# Fitting a helical minibinder to a fungal lipid transfer protein

An exposed β-sheet poses an awkward chemical problem. Its valines, leucines and phenylalanines offer nonpolar surface to bury, but nearby backbone groups and polar side chains need hydrogen bonds, whether from water or from a partner. The site on the phosphatidylglycerol/phosphatidylinositol transfer protein from Agaricales was such a mixture, a set of largely hydrophobic strands bordered by loops. All structures and binding effects described here were computed, and none has been tested by experiment.

Target sequence: MKFIPTIIAILSLLGATNAQRSFIGNPQDGATVTGGRRTVVQVVRPDSLQGSTEVGIVIGLQSCPITNPFPCAPPNEQVGTILYKGKYKPKLHEQPGRPYQNFTVTIPDADYFVGRAQLSVVRFHLIGAGPSPVLELNNITLNVV

Starting minibinder, 65 residues: QAFLELIELFQIFVEQLRENKKFKNSKAFKKVLRKAEVKFNKKFDKKSPFDALEEVFEEVLKELQ

A model of the two together, with the target as the first chain:
């Protein structure tokens, strides 16, 4: 009996590490935030075998109230009001393999934003020796009060 | 509306590339970025906005090789 299953499992684990993909660690999707107040946006970049060069990051908030007959605009078309623009330099903290940077942003204090809103994070980075540019988009829905 | 936001994103990311330690003092890079701004303004209405941004930046990086 050959031990082929062990080799396949290891290769599958390596293939599952699409490791340049970041995600929003806070707020959670569906979270309630208060207009006029600060909110921490945590952008996590899991450790990866492939190197990348961070160029920059943009965080935006788009109003898309539930009373609007249309859904929120696709995040690859609009980011809304820019809450942050700058460098992205994630660092290791308590949890190994989970580097992140926290961005304290102020939720706009305007009636326009009350209700359902989409928070978008656009991360621009360069992958590989080429290098290849990547505009990575992550989004969540917030309830603004 | 969406067009203005996309132009702003392009300019933000161009500025961040311009400030990158690898490229910030290169006259060749600054010239290539200026050309890319002109190309971006003509391309984005035919593609997904973010795909247009990636394509323009890919061209910029190729011209620097």
């Amino acid at each position: 009996m050959k031990f082929i299953p062990t080799i396949i499992a290891i290769l599958s684990l390596l293939g599952a590490t699409n490791a340049q993909r970041s995600f929003i660690g806070n707020p959670q999707d569906g979270a309630t935030v208060t207009g006029g107040r600060r909110t921490v946006v945590q952008v996590v970049r899991p450790d990866s075998l492939q190197g990348s060069t961070e160029v920059g990051i943009v965080i935006g908030l788009q109003s898309c109230p539930i009373t609007n007959p249309f859904p929120c605009a696709p995040p690859n078309e609009q980011v809304g009001t820019i809450l942050y623009k700058g460098k992205y330099k994630p660092k290791l903290h308590e949890q190994p393999g989970r580097p992140y940077q926290n961005f304290t942003v102020t939720i706009p204090d305007a009636d326009y934003f009350v209700g359902r809103a989409q928070l978008s994070v656009v991360r621009f980075h360069l992958i590989g020796a080429g290098p290849s540019p990547v505009l990575e988009l992550n989004n969540i829905t917030l309830n603004v009060v | 509306q969406a067009f203005l936001e996309l132009i702003e994103l392009f300019q933000i990311f161009v500025e961040q590339l311009r400030e990158n330690k690898k490229f910030k003092n290169s006259k060749a890079f600054k010239k290539v970025l200026r050309k890319a701004e002109v190309k971006f303004n003509k391309k984005f209405d035919k593609k997904s906005p973010f795909d247009a941004l990636e394509e323009v930046f890919e061209e910029v990086l190729k011209e620097l090789q």

The binder met the target mainly through helices 1 and 3. Each design was made from the best one so far, called the parent, and compared with it.

## The inner face of helix 1

The first design carried L17->K, at a leucine that rested on target V55 and F124. Per the model, it probably impaired recognition of the target. No reliable pose emerged, although a charged amine would plausibly be costly to bury against those nonpolar side chains.

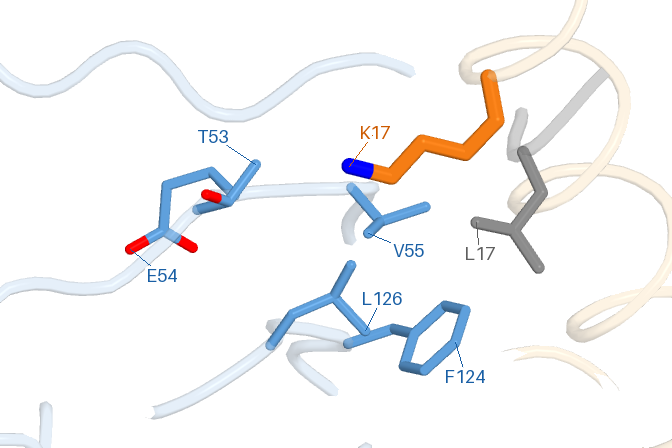
L17->K overlaid on the parent's pose near target V55, F124 and L126, with the old side chain gray, the new one orange and target residues blue. Dashes in these pictures mark polar contacts in a single prediction; the text goes by what most predictions agree on, which may be fewer bonds.

In L9->W/F13->K, the leucine had touched target V58 and V79, and the phenylalanine V58, V122, F124 and L135. The predicted interaction lost much of the parent's strength, and the binder could not be placed with confidence. A charge in that hydrophobic patch was a likely cause, but the bulky tryptophan may have contributed.

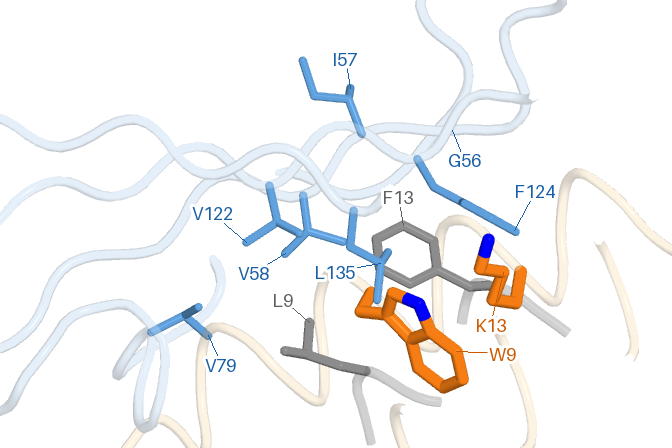
L9->W/F13->K overlaid on the parent's pose near target V58, V79, V122, F124 and L135.

F13->W/P49->F enlarged the same ring and replaced a helix 3 proline that grazed target N76 and E77. The computed consequence for complex formation was a large loss. With the pose uncertain, crowding by the indole could not be distinguished from a disturbance at the start of helix 3.

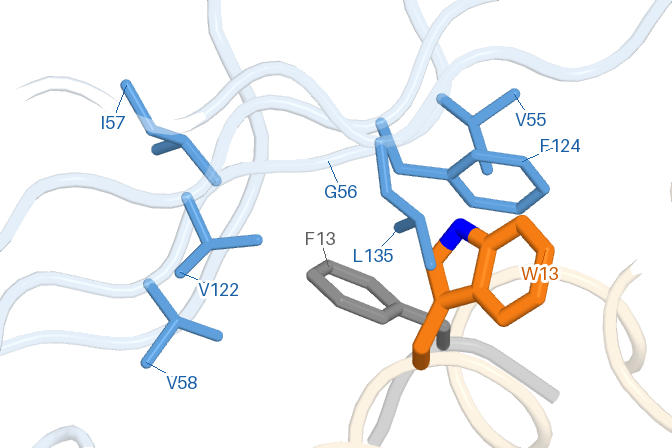
F13->W overlaid on the parent's pose near target V58, V122, F124 and L135.

F13->S, made alone, took the ring away from target V58, V122, F124 and L135. The model suggested poorer recognition and gave no dependable pose. Serine was presumably too small and polar to cover the patch.

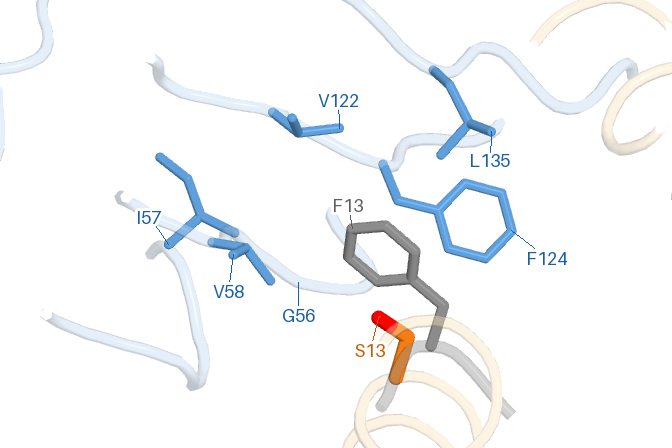
F13->S overlaid on the parent's pose beside target V58, V122, F124 and L135.

F13->D/E54->D put an acid at that position and shortened binder E54, which had leaned on target L135 and hydrogen-bonded to its backbone. The modelled interaction was weaker, so the starting design remained the parent. The geometry was again unresolved, but dehydrating a carboxylate at position 13 was a plausible penalty.

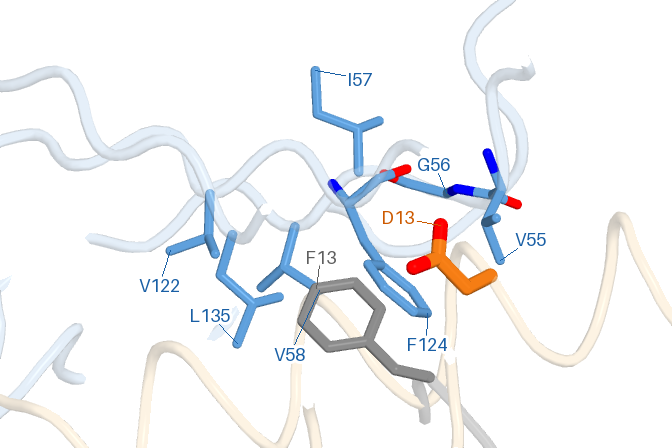
F13->D overlaid on the parent's pose among target V58, V122, F124 and L135.

## Helix 3 and the amino terminus

A2->N/F57->L changed an alanine that skimmed target E77 and Q78 and a phenylalanine lying on target F124 and P133. The predicted result was a gain in complex formation, and this became the parent. Binder N2 stayed peripheral, while L57 kept both of the ring's partners and added target L135. Binder F23 and L61 also reached target L126, although helix 1 gave up some packing. Leucine may have let the helices settle differently, but neither replacement was tested alone.

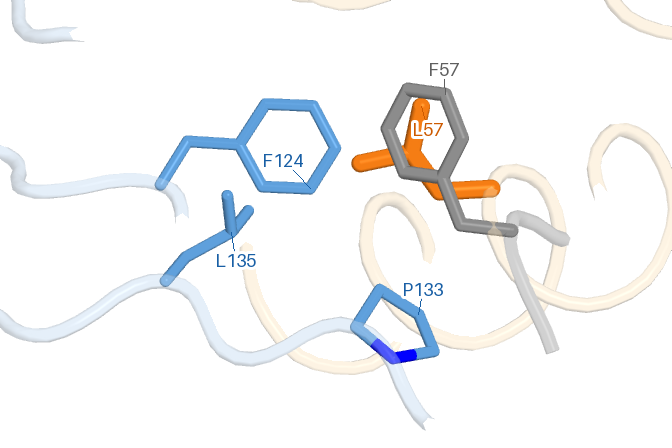
F57->L with target F124, P133 and L135.

L61->V shortened a side chain that lay against target L126 and P133. Per the model, it probably enhanced recognition, and it was kept. The valine touched target P131 instead. A smaller residue may have suited this loop edge, though the exchange of contacts did not itself explain the gain.

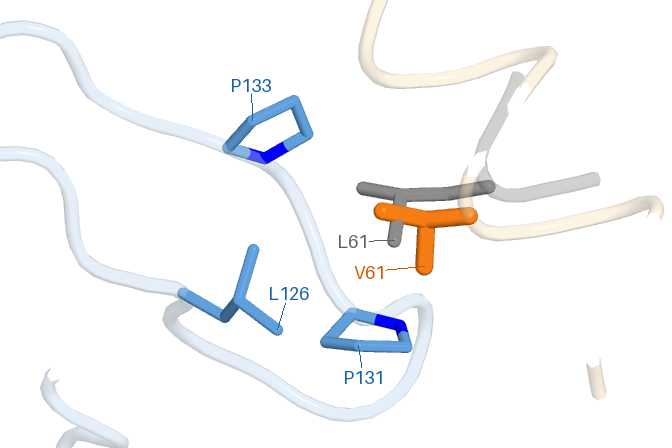
L61->V with target L126, P131 and P133.

L6->W/E54->F replaced a leucine that only brushed target E77, along with the glutamate bonded to the backbone of target L135. The computed interaction gained strength over the parent, and both replacements went forward. Binder W6 spread along the target loop from N76 to V79 and hydrogen-bonded to the E77 backbone, while binder F54 covered target P133, V134 and L135. The newly buried surface apparently outweighed the hydrogen bonds lost at binder positions 16, 20 and 54, though each ring's share was unknown.

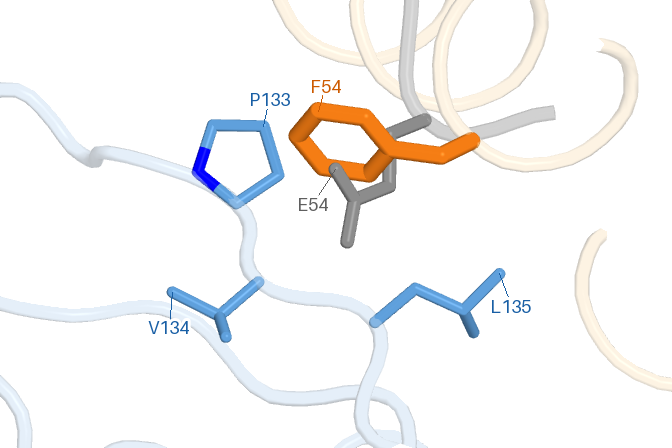
E54->F with target P133, V134 and L135.

## The rim and its loops

In Q16->E/Q65->G, binder Q16 had touched target V55 and bonded to the G86 backbone, while binder Q65 had touched target P131 and bonded to the G130 backbone. The pair made essentially no difference to predicted complex formation, and the parent stayed. E16 formed a salt bridge with target K87, and G65 made no lasting contact. Gains and losses may have cancelled, or these polar contacts may have been worth little.

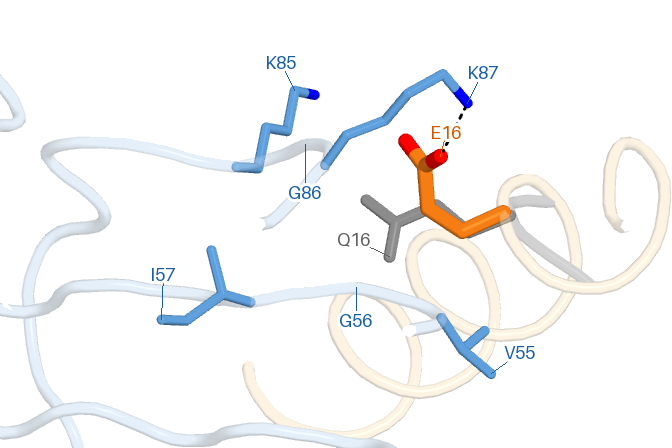
Q16->E with target V55, G56, G86 and K87.

E5->D/F50->Q altered a glutamate bonded to the backbone of target V79 and G80, and a phenylalanine seated against target N76, L135, E136 and L137. According to the model, recognition was probably severely impaired. D5 scarcely reached the loop, and Q50 lost target L135 and E136 as well as the main-chain hydrogen bond to N76. Either replacement could have loosened this end of the interface.

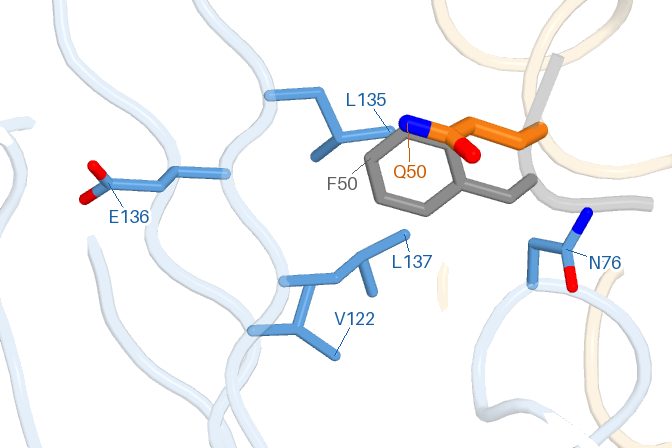
F50->Q with target N76, L135, E136 and L137.

## Helix 1 across the sheet

L9->I/F13->Y changed the leucine on target V58, V79 and I82 and the ring over target V58, V122, F124 and L135. The variant roughly kept the parent's predicted strength and was not adopted. I9 lost target I82, while Y13 retained most of the ring's packing and hydrogen-bonded to the backbone of target V122. Tyrosine was probably tolerated because it preserved the shape of phenylalanine and found a partner for its hydroxyl.

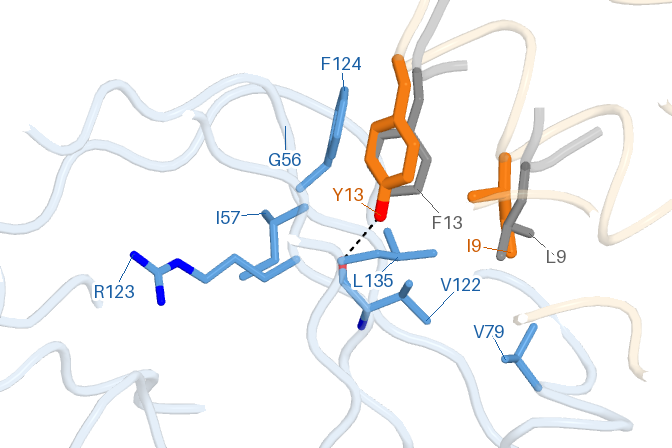
L9->I/F13->Y with target V79, V122, F124 and L135.

I12->F enlarged a residue that touched target V58 and K85. The expected effect on complex formation was a gain, and the design became the parent. F12 held those contacts and added target G56 and G86, while binder E8 formed a salt bridge with target K85. Glycines leave the backbone of a sheet uncovered, which likely gave the flat ring somewhere to lie.

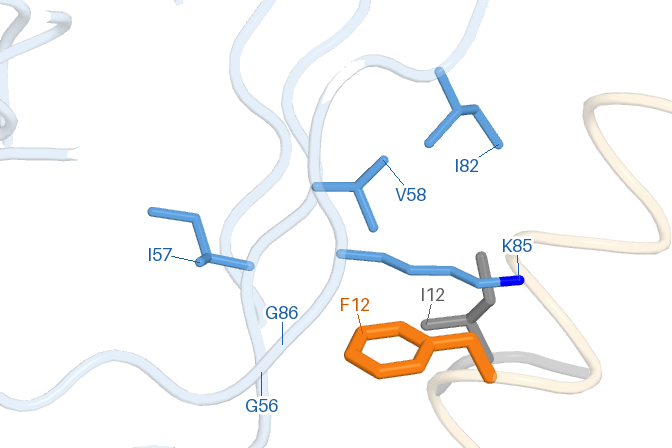
I12->F with target G56, V58, K85 and G86.

## Along helix 3 and the flanking loops

L53->Y replaced a leucine that rested on target L135. The model pointed to greatly impaired recognition. Y53 still touched that residue, but binder E5 lost its backbone hydrogen bonds to target V79 and G80. The local contacts offered no explanation, although the larger side chain may have shifted helix 1 relative to helix 3.

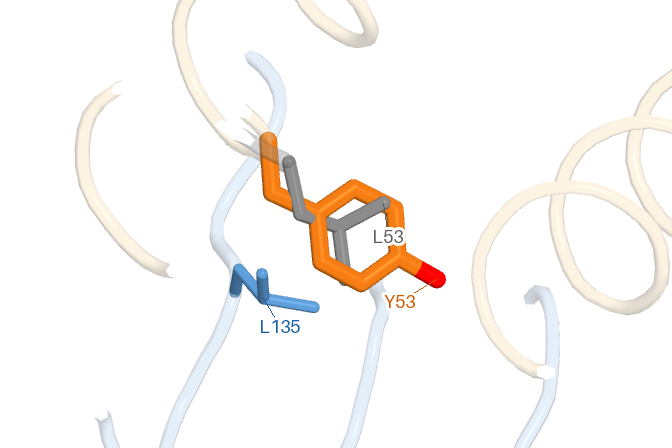
L53->Y with target L135.

V61->T exchanged a methyl group for a hydroxyl where valine had met target P131 and P133. The modelled interaction was stronger than the parent's, and threonine was retained. T61 made only glancing contacts, while binder L17 took over from F23 in touching target L126. A small polar residue may have suited a partly solvated edge, but the contacts gave no clear reason.

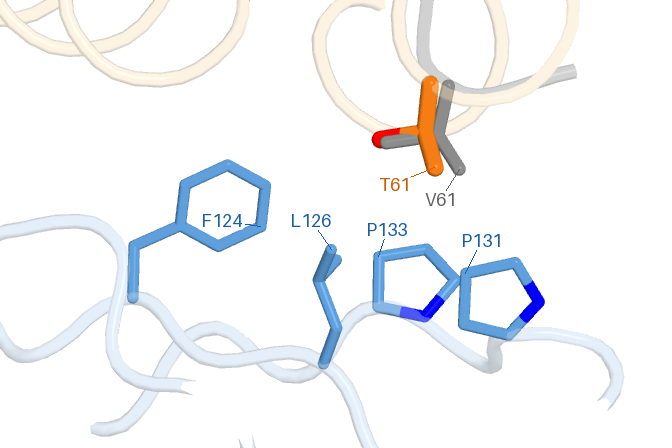
V61->T with target F124, L126, P131 and P133.

F50->E put an acid in place of the ring against target N76, L135, E136 and L137. For complex formation, the prediction was a large loss. E50 kept much of the packing but lost target E136 and the main-chain bond to N76, and binder F13, L17 and F54 also shed contacts. A carboxylate was probably ill suited to lie beside leucines and another glutamate.

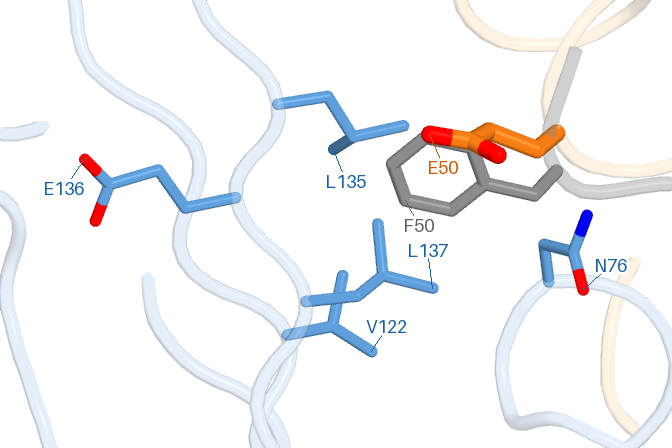
F50->E with target N76, L135, E136 and L137.

E5->F/F50->Y replaced the glutamate bonded to the backbone of target G80 and added a hydroxyl to that same ring at position 50. Per the model, recognition probably suffered, and the parent stood. F5 lay on target V79, G80 and I82 without the hydrogen bond, and binder L9 lost target V79. Y50 kept the bond to target N76 and added one to the L135 backbone, but no longer touched E136. The cost could have come from either replacement.

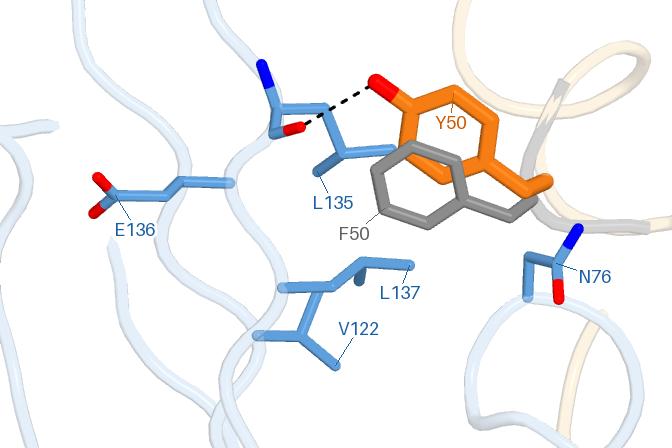
F50->Y with target N76, L135, E136 and L137.

## The whole interface

The best design carried A2->N/L6->W/I12->F/E54->F/F57->L/L61->T. It was predicted to bind far better than the starting design, and its interface was modelled with confidence.

Final sequence: QNFLEWIELFQFFVEQLRENKKFKNSKAFKKVLRKAEVKFNKKFDKKSPFDALFEVLEEVTKELQ

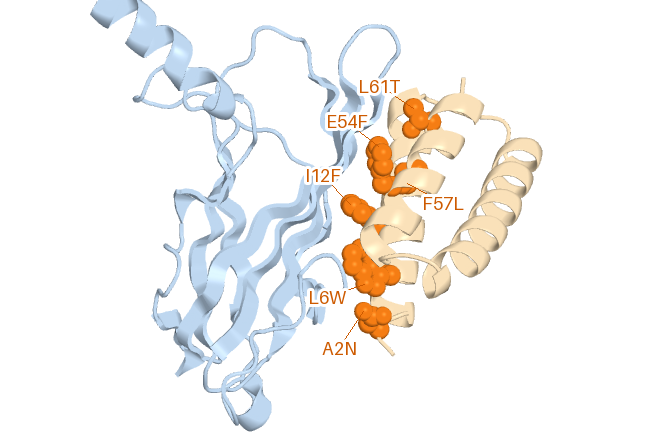
The final complex, with the target pale blue, the binder pale orange and side chains that differ from the start as orange spheres.

The predictions favored a hydrophobic center of carefully matched size. Binder position 13 called for phenylalanine, or perhaps tyrosine, over target V58, V122, F124 and L135, and position 50 for phenylalanine between target N76 and L137. Leucines at binder positions 9, 17, 53 and 57 filled in around them. Another ring was favored at position 12, over the target's glycines. Tryptophan at 6 and phenylalanine at 54 were supported only as a pair, and leucine at 57 only together with asparagine at 2.

Toward the edges, the favored binder kept E5 within reach of the target's loop backbone and had a small residue, preferably threonine, at 61. The models argued against lysine at 17, glutamate at 50, serine at 13 and tyrosine at 53 and, on the weaker evidence of paired replacements, against a charge or tryptophan at 13. In short, they favored close nonpolar packing on the strands, with the binder's charges left at the rim.